# Fitting a minibinder to a response regulator

The binder covers a surface formed mainly by an exposed helix, a neighboring loop and the start of another helix, with a nonpolar middle and charged edges. The target is a response regulator from Arthrobacter nitrophenolicus, a protein with a CheY-like receiver domain and a winged-helix DNA-binding domain, though the sequence here may cover just one domain.

Target: MSAEKTAVVIEDDQDIAGLIKGVLGLCGIEAHTTASGEVGVISARQQVPDIVVLDHGLPGLNGLDVLRRIRSFSNMPVLMLTGYPHLADEFMAAGANAVMTKPFRPRSLMEHAQDMLAPHEGGA

Starting binder, 66 residues: PSEEEEKEYREIVEDAIEIIRAMGDVDEEERKKYVRAYAKMRGYDDPDIYEYLEKMAEELLKELKQ

The predicted pose of the binder on its target:
């Protein structure tokens, strides 16, 4: 039985998706990326990842729409990425677990991921 | 590039270098990918700018390794 954590990364830019995957890898999180919001919802349902990293700025089905669809079947942790910090309250109200703005520093992503996934077996 | 552009370029490179250094053993293609990712997050969509930033990153990485 594996103790490894997994992620689904929903991001349409290959370079940004690769960056997110690389950073999550530093945290011991195996990431699977997709460029499509619709595929991302399917992946979240099928793979049951420990965390979803979700860009709002997707073409077609945007990140808020994806978040709402995920919440129709799961309370799994979702970290929203946005270029628009004023939308954070809306994302949180829709059920995001945290919101991070772009451009983000690698350390910030690592800290959010670790905080969202950290087991609390005796304190922090 | 203007003085403002050079300042923003340095910020992009410094962000990319942060992840490159944290990973430790990143090949050239992966380093370029991280540089482009940060440039894109700042709104740049120009291969000539990517090439300039990639060179700046390599030079700064050399200096920091010393």
């Amino acid at each position: 039985m594996s103790a490894e954590k997994t992620a689904v990364v929903i991001e349409d830019d290959q370079d940004i998706a690769g960056l997110i995957k690389g950073v999550l890898g530093l945290c011991g999180i195996e990431a699977h990326t997709t460029a499509s919001g619709e595929v991302g919802v399917i992946s979240a349902r099928q793979q049951v990842p420990d965390i979803v990293v979700l860009d709002h700025g997707l073409p077609g089905l945007n990140g808020l729409d994806v978040l709402r669809r995920i919440r129709s079947f799961s309370n799994m942790p979702v970290l929203m990425l946005t270029g628009y910090p004023h939308l954070a309250d809306e994302f949180m109200a829709a059920g995001a677990n945290a919101v991070m703005t772009k451009p983000f520093r690698p350390r910030s992503l690592m800290e959010h991921a670790q905080d969202m996934l950290a087991p609390h077996e005796g304190g922090a | 590039p203007s003085e403002e552009e050079e300042k923003e370029y340095r910020e992009i490179v410094e962000d990319a270098i942060e992840i490159i250094r944290a990973m430790g053993d990143v090949d050239e293609e992966e380093r370029k990918k991280y540089v482009r990712a940060y440039a894109k997050m700042r709104g740049y969509d120009d291969p000539d700018i990517y090439e300039y930033l990639e060179k700046m990153a390599e030079e700064l990485l050399k200096e920091l390794k010393q």

All structures and outcomes here come from computation, not from laboratory measurement. Mutations are always in the binder, and each variant is compared with its parent, the best design so far.

## Variant 1

What follows from E to D at position 18 and Y to S at position 34?

Predicted binding is much weaker. In the parent, E18 on the binder's first helix rests against target P106, and Y34 on its second helix covers target L19. Shorter side chains may fall short of these partners, but the variant has no reliable pose to confirm this.

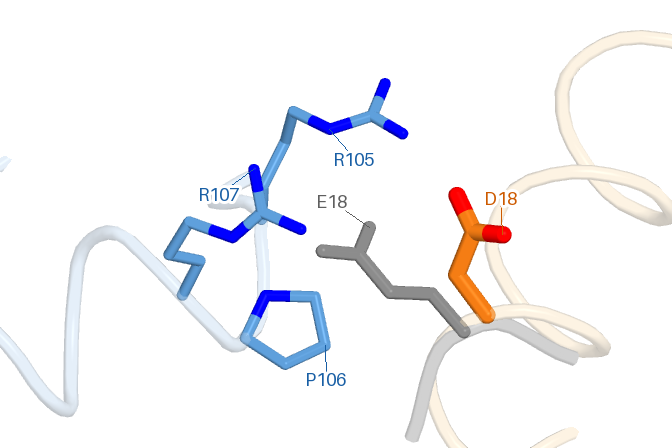
E to D at position 18, overlaid on the parent's pose near target R105, P106 and R107, with the old side chain gray, the new orange and the target blue. These views use one predicted model apiece and draw its polar contacts as dashes; some don't hold up in repeat predictions, and the text doesn't count them.

## Variant 2

How does K to R at position 40 fare?

It weakens predicted binding. Like lysine, arginine forms salt bridges with target D13 and D15, although binder R36 stops packing against target D15. The bulkier group may disturb its neighbor, so keeping the charge appears insufficient.

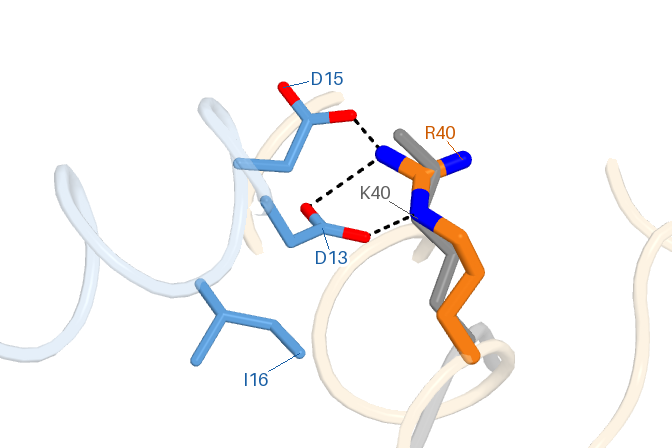
K to R at position 40, with target D13, D15 and I16.

## Variant 3

What about Y to R at position 38 with K to L at position 40?

Predicted binding is far weaker, and the binder's placement becomes uncertain. The parent's Y38 lies against target L19 and P106 and hydrogen-bonds to the backbone of target F104. Arginine brings charge to that nonpolar patch, while leucine cannot replace K40's salt bridges. Either could be responsible.

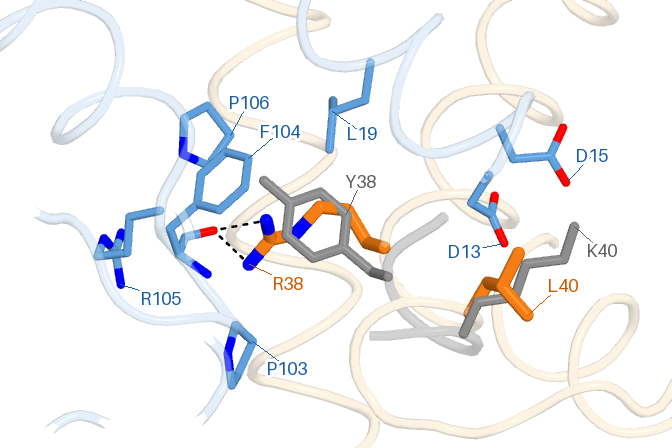
Y to R at position 38 and L replacing K40, with target D13, D15, L19, F104 and P106.

## Variant 4

What comes of E to R at position 18, I to V at position 19 and R to E at position 36?

The result is much weaker predicted binding, without a dependable pose. Valine shortens a side chain that reaches target V23, L26 and P106. The charge reversals would put arginine near target R105 and R107, and glutamate beside R36's former salt-bridge partner, target D15. Repulsion and lost packing are both plausible.

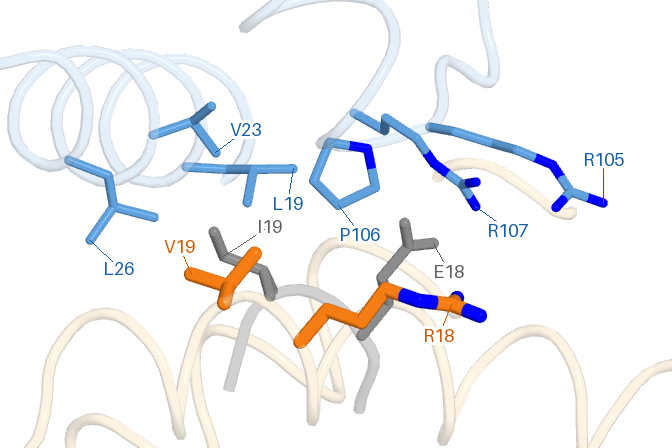
I to V at position 19 and E to R at position 18, with target V23, L26 and R105 to R107.

## Variant 5

What happens with E to D at position 18 and A to W at position 37?

Predicted binding is much weaker, and no trustworthy pose emerges. Binder A37 nestles against target D15, I16 and L19, where tryptophan probably lacks room. The shortening at position 18 could also contribute.

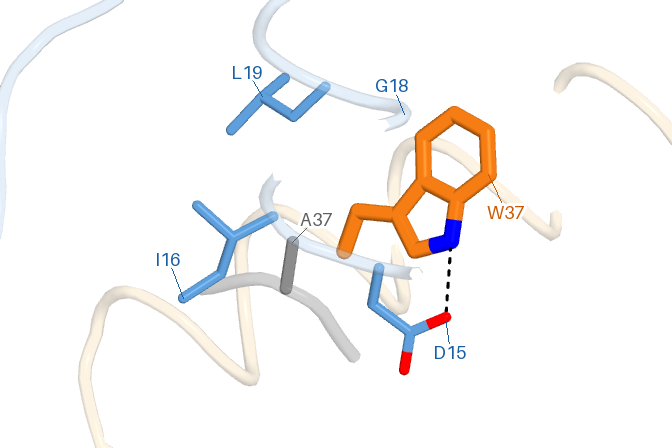
A to W at position 37, with target D15, I16, G18 and L19.

## Variant 6

How do A to L at position 22, Y to K at position 34 and Y to L at position 38 work together?

They give weaker predicted binding. Binder L22 packs against target L26, which alanine only grazed, and E18 gains a salt bridge to target R107. K34 and L38 still touch target L19, but leucine cannot make tyrosine's hydrogen bond to target F104. Losing the tyrosines may outweigh the gains.

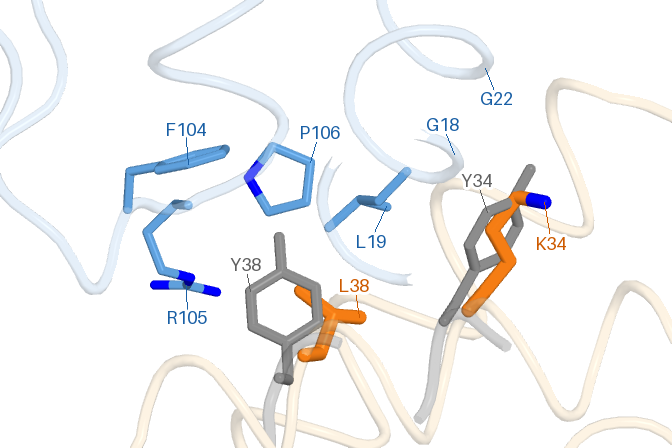
Y to L at position 38 and Y to K at position 34, with target L19, G22, F104 and P106.

## Variant 7

What does Y to E at position 34 do alone?

Predicted binding becomes far weaker, with no settled pose. This mutation isolates position 34: a negative carboxylate is probably a poor substitute for an aromatic ring over the nonpolar target L19.

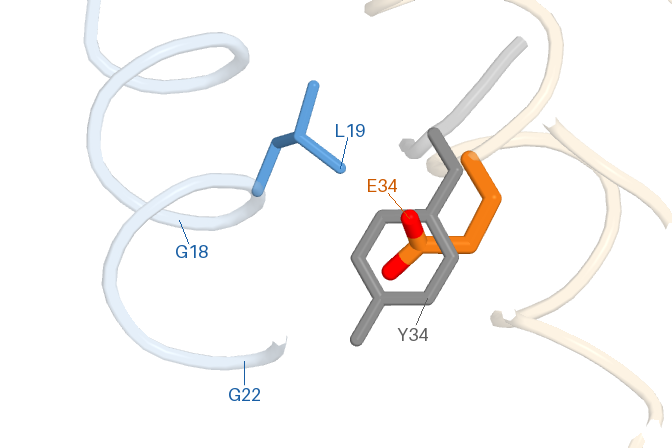
Y to E at position 34, with target G18, L19 and G22.

## Variant 8

What results from A to L at position 22 and V to I at position 26?

Predicted binding is stronger. Binder L22 again reaches target L26, and E18 again pairs with target R107. Position 26, in a binder loop, has no lasting target contact before or after. Leucine's added nonpolar surface is a plausible cause, though the mutations are not separated. Both carry forward.

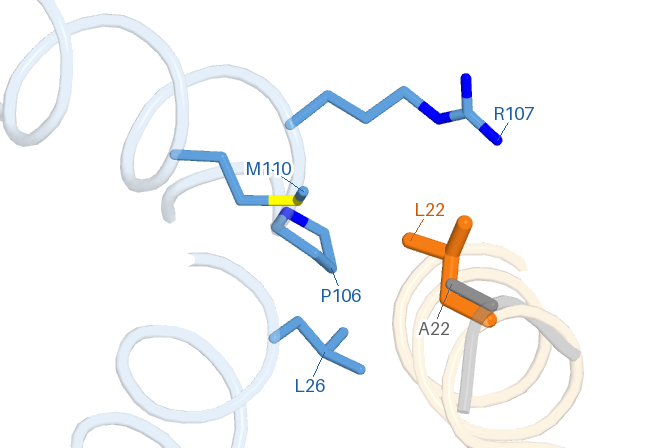
A to L at position 22, with target L26, P106, R107 and M110.

## Variant 9

What about Y to D at position 34, K to Q at position 40 and M to V at position 41?

Predicted binding is much weaker, and the pose is unresolved. Aspartate puts charge by target L19, and glutamine gives up the salt bridges to target D13 and D15. Valine probably cannot match methionine's reach to target I16, K102, P103 and F104. Their individual costs are unknown.

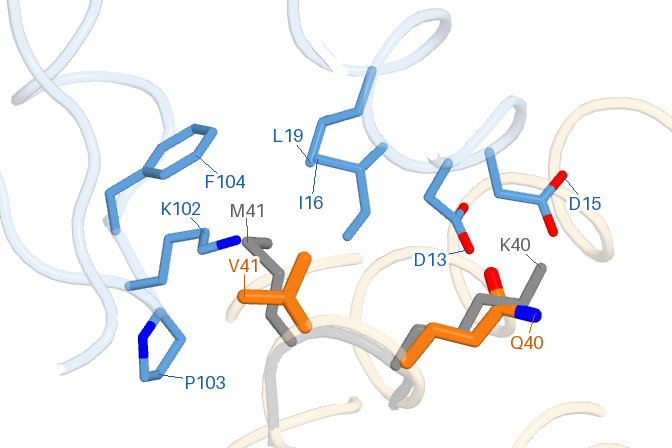
M to V at position 41 and K to Q at position 40, overlaid on the parent's pose near target D13, D15, I16 and K102 to F104.

## Variant 10

How does D to L at position 15 fare?

This mutation strengthens predicted binding. The binder trades a salt bridge to target R105 for packing against R105 and P103. Binder Y38 also reaches target P103, and M41 target L19, while L22 and R36 stop packing on target L26 and D15, respectively. Covering nonpolar surface seems worth more here than an ion pair. This variant becomes the parent.

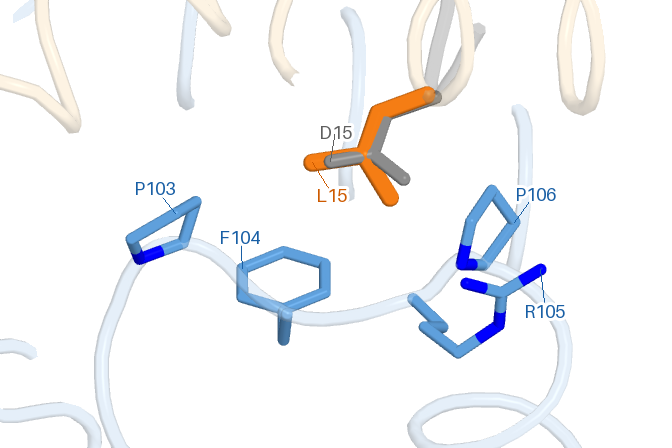
D to L at position 15, with target P103 to P106.

## Variant 11

What follows from L to M at position 15 and Y to V at position 38?

Far weaker binding is predicted. Methionine keeps target P103 and swaps R105 for F104. Valine only brushes target L19, losing tyrosine's contacts with P103 and P106 and its backbone hydrogen bond. The missing ring is the likelier cause, though it is not tested alone.

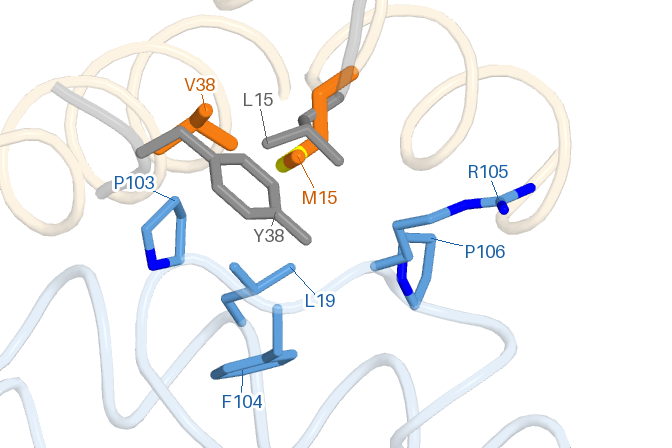
L to M at position 15 and Y to V at position 38, with target L19 and P103 to P106.

## Variant 12

What does M to E at position 23 do?

Predicted binding is essentially unchanged. Glutamate loses target G22 but still lies against target L26, perhaps with its charge facing solvent. Other contacts shift in both directions, and the parent keeps methionine.

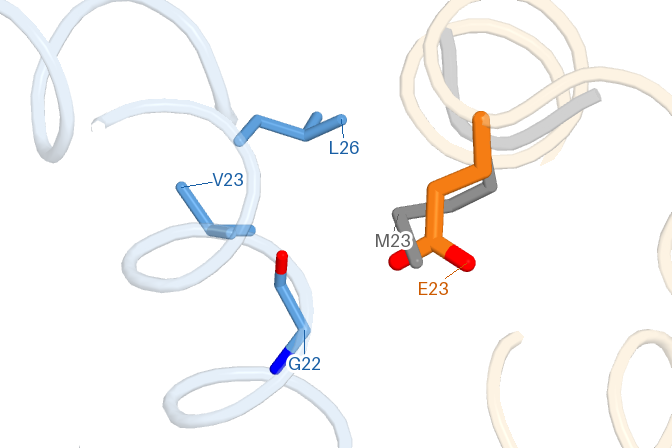
M to E at position 23, with target G22, V23 and L26.

## Variant 13

What comes of A to M at position 37 and M to Q at position 41?

They make predicted binding much weaker. Binder M37 keeps alanine's partners, but Q41 retains only target P103. Despite new contacts elsewhere, binder R36 loses its salt bridge and Y38 leaves target L19. Crowding at 37, polarity at 41 or both may unsettle the helix.

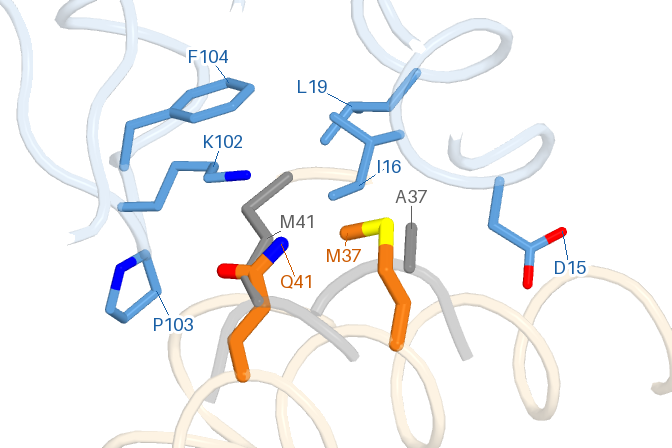
M to Q at position 41 and A to M at position 37, with target D15, I16, L19 and K102 to F104.

## Variant 14

What happens with L to I at position 22, Y to D at position 34 and R to W at position 36?

Predicted binding is far weaker. Position 22 shifts from target R107 to M110, and binder I19 loses target V23. D34 still touches target L19, probably unfavorably, as suggested for glutamate. Tryptophan touches target D15 but cannot form arginine's salt bridge.

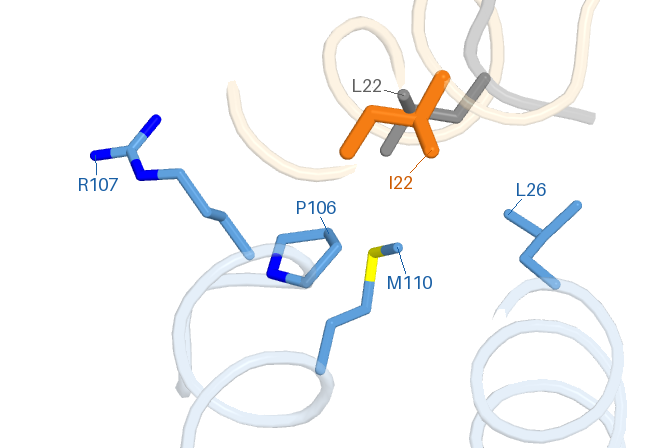
L to I at position 22, with target L26, P106, R107 and M110.

## Variant 15

How do E to R at position 4, R to K at position 10 and K to S at position 33 fare?

Together they yield stronger predicted binding. Serine hydrogen-bonds to target D15, which lysine scarcely reached, and binder R36 packs against that aspartate again. Positions 4 and 10 make no persistent target contact. The short hydroxyl side chain offers an explanation, but indirect effects from the others remain possible. All three are kept.

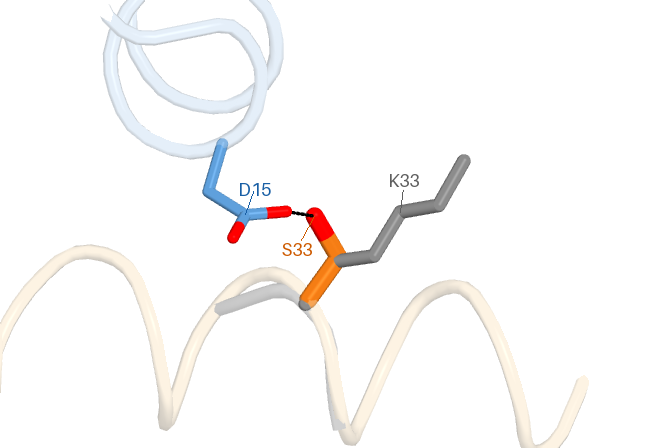
K to S at position 33, with target D15.

## Variant 16

What about E to V at position 18 and L to V at position 22?

Predicted binding is weaker. Binder V18 cannot form glutamate's salt bridge, which in this parent is to target R105, and hardly reaches P106. V22 touches target L26 instead of R107. Lost charge and reach may both matter.

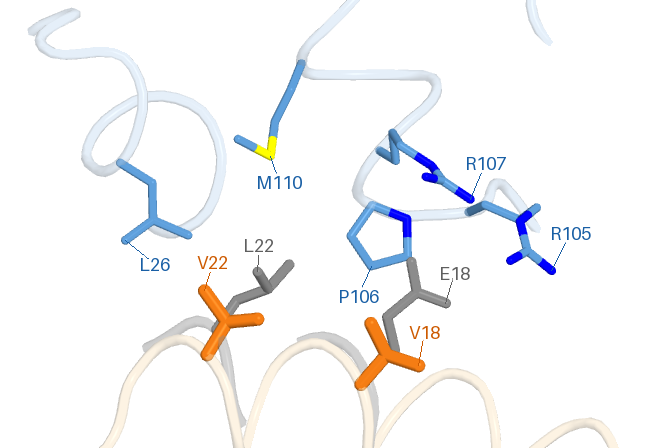
L to V at position 22 and E to V at position 18, with target L26 and R105 to R107.

## Variant 17

What does K to A at position 65 do?

It leaves predicted binding about the same. Neither side chain, at the end of the binder's third helix, holds a contact with the target. The parent stays.

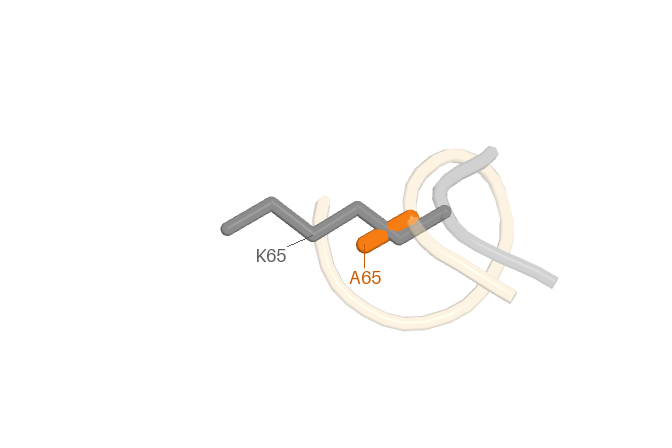
K to A at position 65, with no target residue near enough to draw.

## What this target wants

The best design is variant 15, which also inherits the mutations of variants 8 and 10. Its predicted binding is much stronger than the starting binder's, and its interface is modelled with confidence.

Final binder: PSEREEKEYKEIVELAIEIIRLMGDIDEEERKSYVRAYAKMRGYDDPDIYEYLEKMAEELLKELKQ

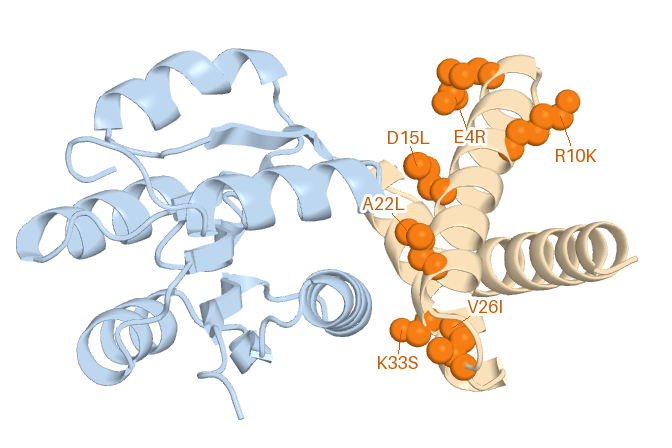
The final complex, with the target pale blue, the binder pale orange and side chains that differ from the start as orange spheres.

The predictions favor a nonpolar center: binder Y34 over target L19, Y38 bridging L19 and the prolines while bonding to the F104 backbone, I19 against target V23 and P106, a small A37 and a long M41. Leucine suits position 15, against target P103 and R105, and probably position 22.

At the edges, they favor binder S33, R36 and K40 around target D15, with K40 also reaching D13, and binder E18 beside target R105. Binder positions 23 and 65 tolerate the changes tried.

The predictions argue most directly against glutamate at 34 and arginine at 40. On the less certain evidence of combined mutations, they also disfavor bulk at 37, replacing Y38 or M41, and removing the charges at 18, 36 and 40.